The starting design is an antibody Fv that sits against the antibiotic biosynthesis monooxygenase of Sphingobacterium, using loops from both its heavy and light chains. Every structure and binding outcome described here is computed, not measured.

Target sequence: MKIITRIWHGITKKEDADAYLNYLFDTGIKDYRSIKGNLSTKVLRRIDHDICHFMAITEWDSVNSIQEFAGETFEKARYYKEDKKYLLEFEEYVTHFETYVID

Starting design: VH: QVQLVQSGAEVKKPGASVKVSCKGSGYDFEEYDMHWVRQAPGQRLEWIGEIIIIIDLIKYNQKFKGRVTLTVDISASTAYMELSSLRSEDTAVYYCARDTEKVIAAIWGQGTLVTVSS VL: DVVMTQSPLSLPVTPGEPASISCRSSQSLENDDGSNKVNWYLQKPGQSPQLLIYGVSNRASGVPDRFSGSGSGTDFTLKISRVEAEDVGVYYCMQFLQEPLTFGQGTKVEIK

Residues are numbered sequentially along each chain, not by an antibody scheme, and those not marked heavy or light belong to the target. CDR-H3 and the light chain surround the target loop that carries E72, T73, F74 and E75. Next to them, heavy D33 and heavy E50 form salt bridges with K76. CDR-H2 lays aliphatic side chains against Y79, Y80, F90 and E92, while glutamates in CDR-H1 meet the helical residues K81 and K84. Each variant is made from and compared with the current lead, which is initially the starting design.

With heavy I104A, predicted affinity decreases sharply. The isoleucine, in CDR-H3, rests against target E72 and T73 while its backbone hydrogen-bonds to E72. The alanine variant cannot be placed reliably on the target. Since alanine has the same backbone groups, the likely cause is the loss of side-chain bulk against this loop.

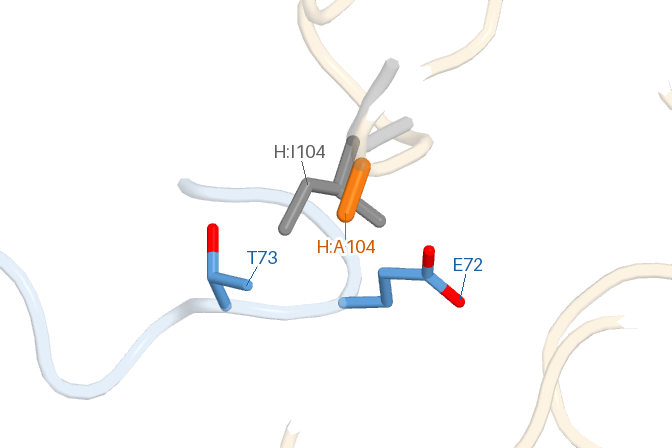
Heavy I104A is shown beside target E72 and T73, with the old side chain in gray, the new one in orange and target residues in blue. Dashes in these pictures mark polar contacts in a single prediction; the text counts only contacts that most of the models share.

Heavy D28W is predicted to be very harmful. The aspartate, in CDR-H1, only grazes target K81, yet with tryptophan no dependable binding arrangement emerges. So slight a contact does not explain so large a loss, although removing a negative charge near a lysine or crowding the loop could contribute.

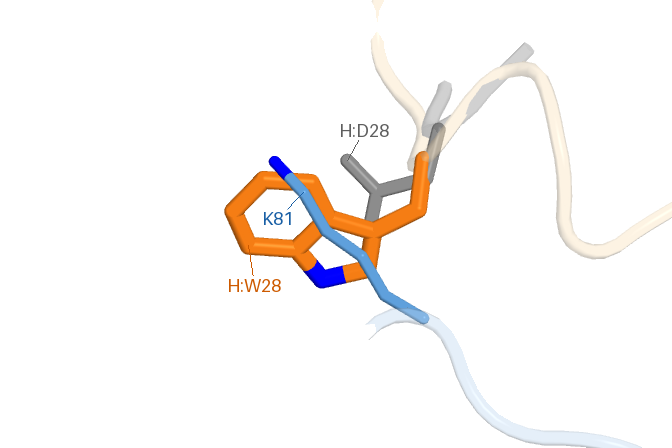
Heavy D28W is shown with target K81.

Light N31Y leaves predicted affinity essentially unchanged and is not kept. In CDR-L1, the asparagine's hydrogen bond to target E75 gives way to a tyrosine lying against F74 and E75. Elsewhere, light D33 is no longer close to the like charge of E75, and heavy E31 loses its hydrogen bond to the K81 backbone. The gains and losses appear to cancel.

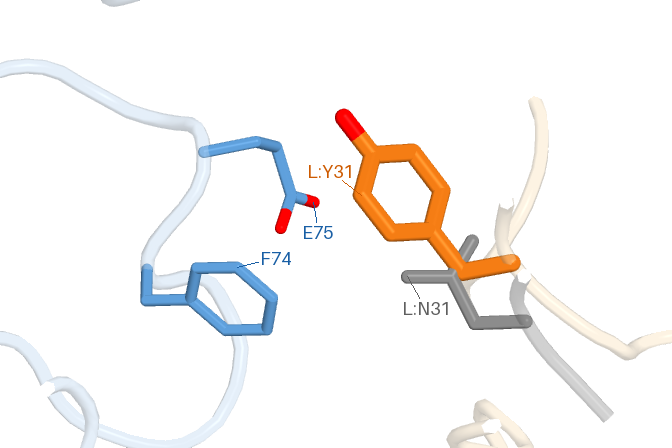
Light N31Y is shown with target F74 and E75.

The heavy V103A variant is predicted to bind better and becomes the current lead. Valine at this CDR-H3 position presses against target E72, whereas alanine hardly reaches it, and the framework residue light Y54 now comes into contact with E72. The smaller side chain may let the glutamate settle more comfortably between the two chains.

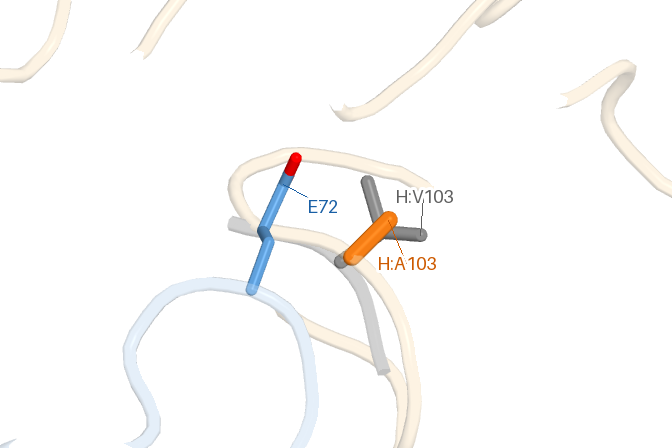
Heavy V103A is shown with target E72.

Heavy E31D is predicted to be harmless but no improvement, so the glutamate stays. From CDR-H1 it contacts target Y80 and K81 and hydrogen-bonds to the K81 backbone. Aspartate, one methylene shorter, only brushes K81, and contacts also shift around target E92. The glutamate's extra reach seems to matter little, at least when the charge is preserved.

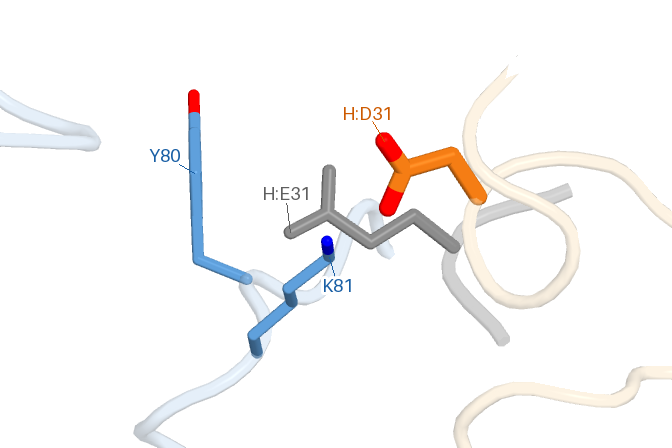
Heavy E31D is shown with target Y80 and K81.

The modelled interaction gets much weaker with light N31D. The asparagine hydrogen-bonds to target E75, and the aspartate variant yields no trustworthy complex. Aspartate has nearly the same shape, but it cannot donate that bond and would face E75 with a like charge. Because tyrosine also gives up the bond at no net cost, repulsion is the more plausible cause.

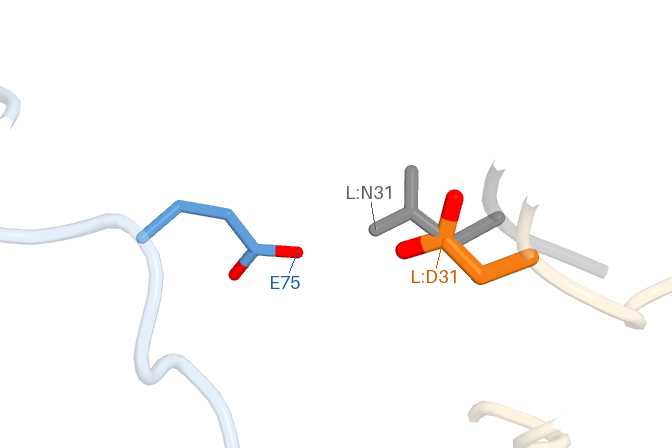
Light N31D is shown with target E75.

Heavy A103D is computed to be strongly unfavorable. Alanine sits just within reach of target E72, and with aspartate in its place the antibody's position on the target becomes uncertain. A carboxylate here would probably repel E72, on which hydrogen bonds from both chains converge.

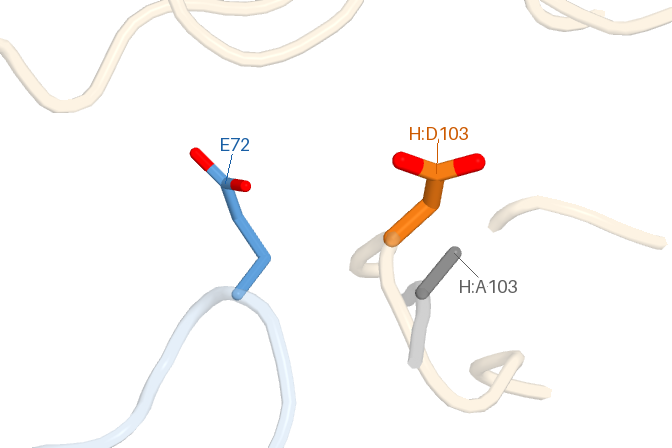
Heavy A103D is shown with target E72.

Light S35V brings a large increase in predicted affinity and joins heavy V103A in the current lead. The serine, in CDR-L1, has no consistent contact with the target. Valine fits against V63 and F74, while light D33 gives up its own contact with V63. Covering these nonpolar side chains with a nonpolar partner is the likely source of the gain.

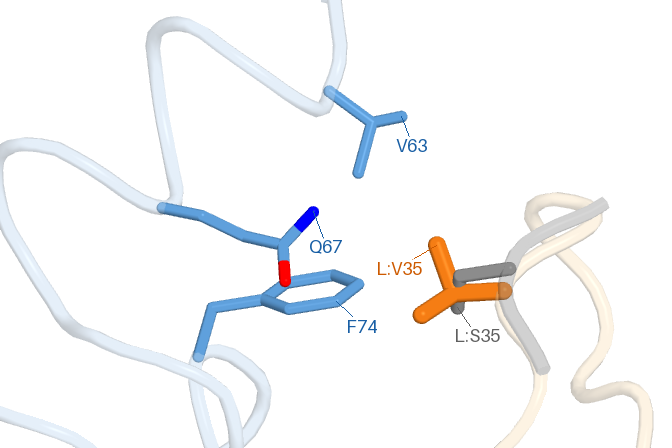
Light S35V is shown with target V63, Q67 and F74.

The heavy A103R variant is predicted to bind worse. Like alanine, arginine only skims target E72, and it adds a glancing contact with G71. Neighboring heavy K102 gains contact with G71 and a hydrogen bond to the E68 backbone, but E72 loses both its contact with light Y54 and its hydrogen bond to the backbone of light G55. Even with a complementary charge, a long side chain seems to disturb the seating of E72, in keeping with the advantage of alanine over valine.

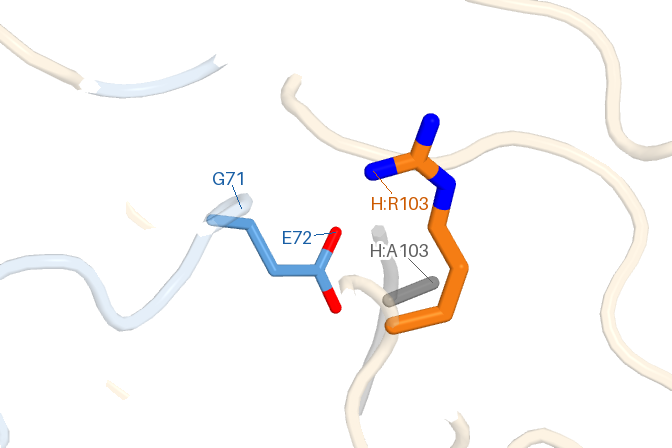
Heavy A103R is shown with target G71 and E72.

Predicted affinity decreases with heavy I104R. Arginine preserves the backbone hydrogen bond and the contact with target E72, and it exchanges the isoleucine's packing against T73 for a hydrogen bond. However, it brings a positive charge close to K76, and light F96 loses contact with T73. These costs probably outweigh the new bond, while the retained bulk may explain why the loss is smaller than with alanine.

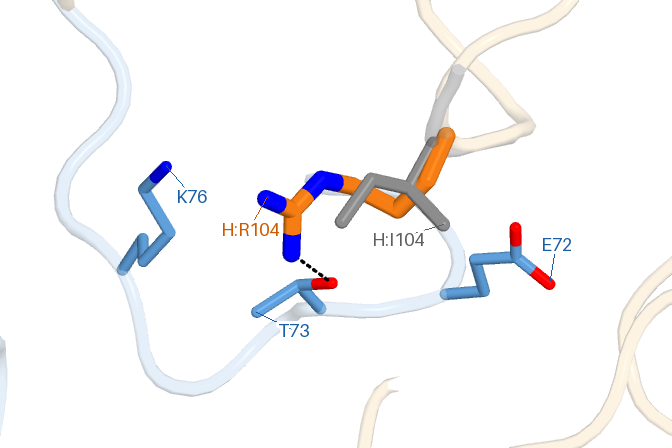
Heavy I104R is shown with target E72, T73 and K76.

Heavy I104L is computed to be neutral, and the current lead keeps isoleucine. Leucine reproduces the backbone hydrogen bond to target E72 and the packing against E72 and T73. Together with the alanine and arginine variants, this suggests that the position needs a sizeable nonpolar side chain, with some freedom in how it branches.

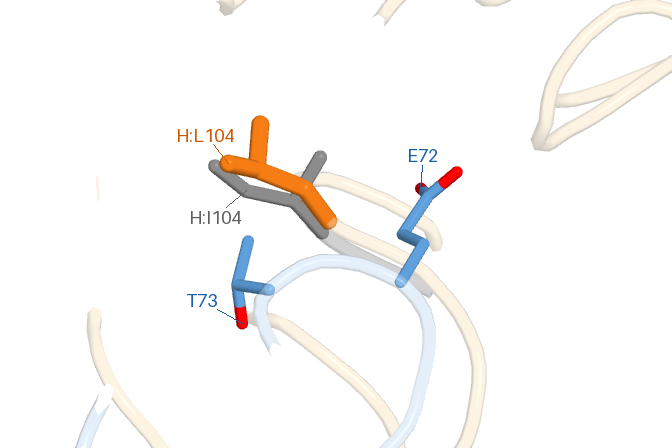
Heavy I104L is shown with target E72 and T73.

With heavy K102R, the modelled interaction is about as strong as before, and the edit is not carried forward. Lysine and arginine at this CDR-H3 position make the same backbone-to-backbone hydrogen bond with target E72. Exchanging one long, positive side chain for another would be expected to leave such a bond intact.

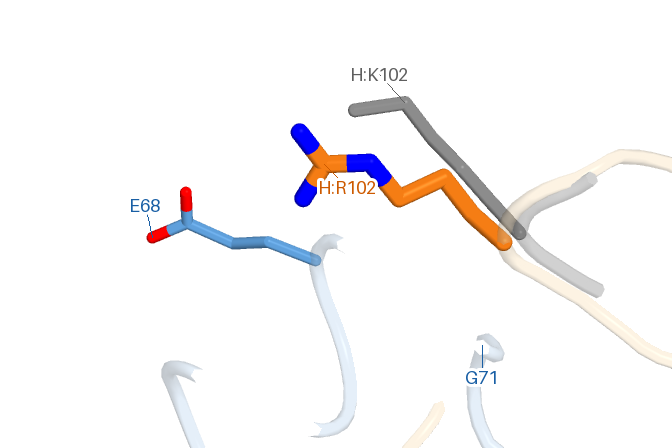
Heavy K102R is shown with target E68 and G71.

Heavy I54W is predicted to be harmful. The isoleucine, in CDR-H2, lies against target Y79 and Y80, and tryptophan extends that contact to K81 and K84. At the same time, heavy E30 loses its packing against K81, and heavy E31 loses its hydrogen bond to that residue's backbone. The large ring appears to win its extra surface by displacing its CDR-H1 neighbors.

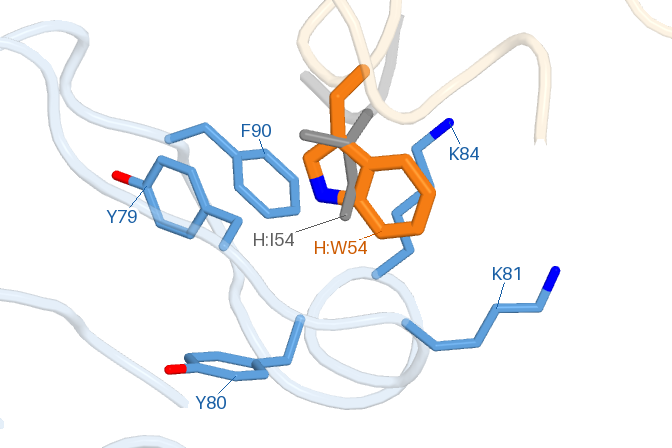
Heavy I54W is shown with target Y79, Y80, K81, K84 and F90.

The modelled interaction gets stronger with light D33W, which is added to the current lead. The aspartate, in CDR-L1, touches target F74 and sits near the like charge of E75. Tryptophan keeps the F74 contact and spreads across V63 and the strand residues I4, H96, F97 and E98, without costing contacts elsewhere. Both the broader packing and the removal of charge may help, and this variant does not separate them.

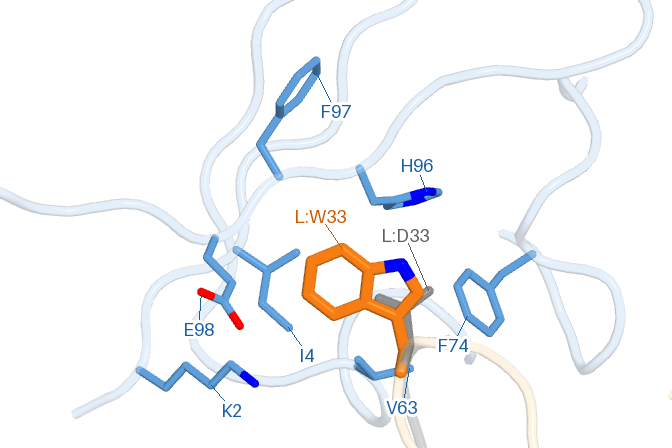
Light D33W is shown with target residues including I4, V63, F74, H96, F97 and E98.

Heavy D33G makes no appreciable difference to predicted affinity and is not retained. This CDR-H1 aspartate forms a salt bridge with target K76. Glycine makes no lasting contact, and the positive charge of heavy K59 now lies near K76. The contact changes do not explain the tolerance, though the remaining salt bridge from heavy E50 may be enough for that lysine.

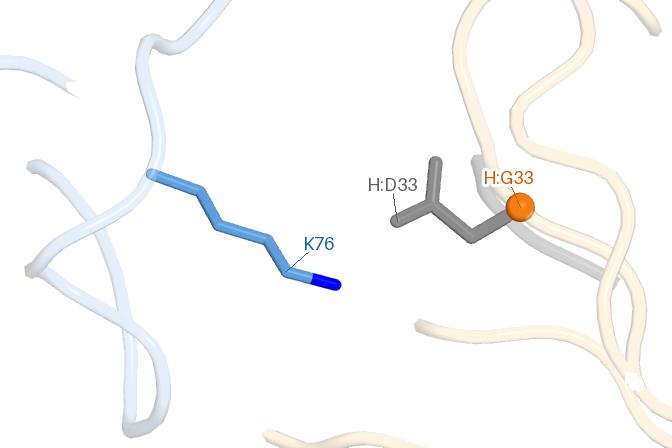
Heavy D33G is shown with target K76.

The best design of the series combines heavy V103A with light D33W/S35V. It is predicted to bind far better than the starting design, and its interface is modelled with confidence.

Final design: VH: QVQLVQSGAEVKKPGASVKVSCKGSGYDFEEYDMHWVRQAPGQRLEWIGEIIIIIDLIKYNQKFKGRVTLTVDISASTAYMELSSLRSEDTAVYYCARDTEKAIAAIWGQGTLVTVSS VL: DVVMTQSPLSLPVTPGEPASISCRSSQSLENDWGVNKVNWYLQKPGQSPQLLIYGVSNRASGVPDRFSGSGSGTDFTLKISRVEAEDVGVYYCMQFLQEPLTFGQGTKVEIK

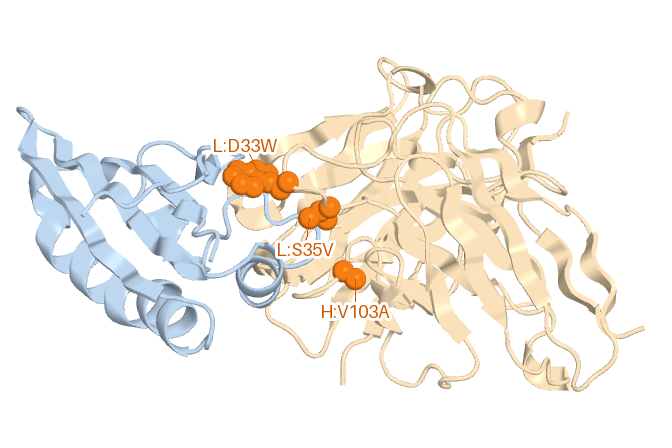
The final complex is shown with the target in pale blue, the antibody in pale orange and the side chains that differ from the start as orange spheres.

Against this target, the predictions favor a binder that closely encloses the loop around E72. That residue takes hydrogen bonds from light K37, light N39 and the backbones of heavy K102, heavy I104 and light G55, with light Y54 and light F96 alongside. The arrangement fares best with a bulky aliphatic residue, isoleucine or leucine, at heavy 104 and a small, uncharged one at heavy 103. The predictions also favor nonpolar cover for V63, F74 and the nearby strands, supplied by valine at light 35 and tryptophan at light 33. Light 31 accepts asparagine or tyrosine, and conservative edits at heavy 31 and heavy 102 are tolerated, as is glycine at heavy 33.

The predictions disfavor new negative charge beside E72 or E75, at heavy 103 or light 31, as well as arginine at heavy 103 or heavy 104 and truncation of heavy 104 to alanine. On the side facing K81, they favor keeping aspartate at heavy 28 and isoleucine at heavy 54 over tryptophan at either. Among the positions tried, added bulk is predicted to help only where CDR-L1 reaches the hydrophobic surface formed by V63 and F74.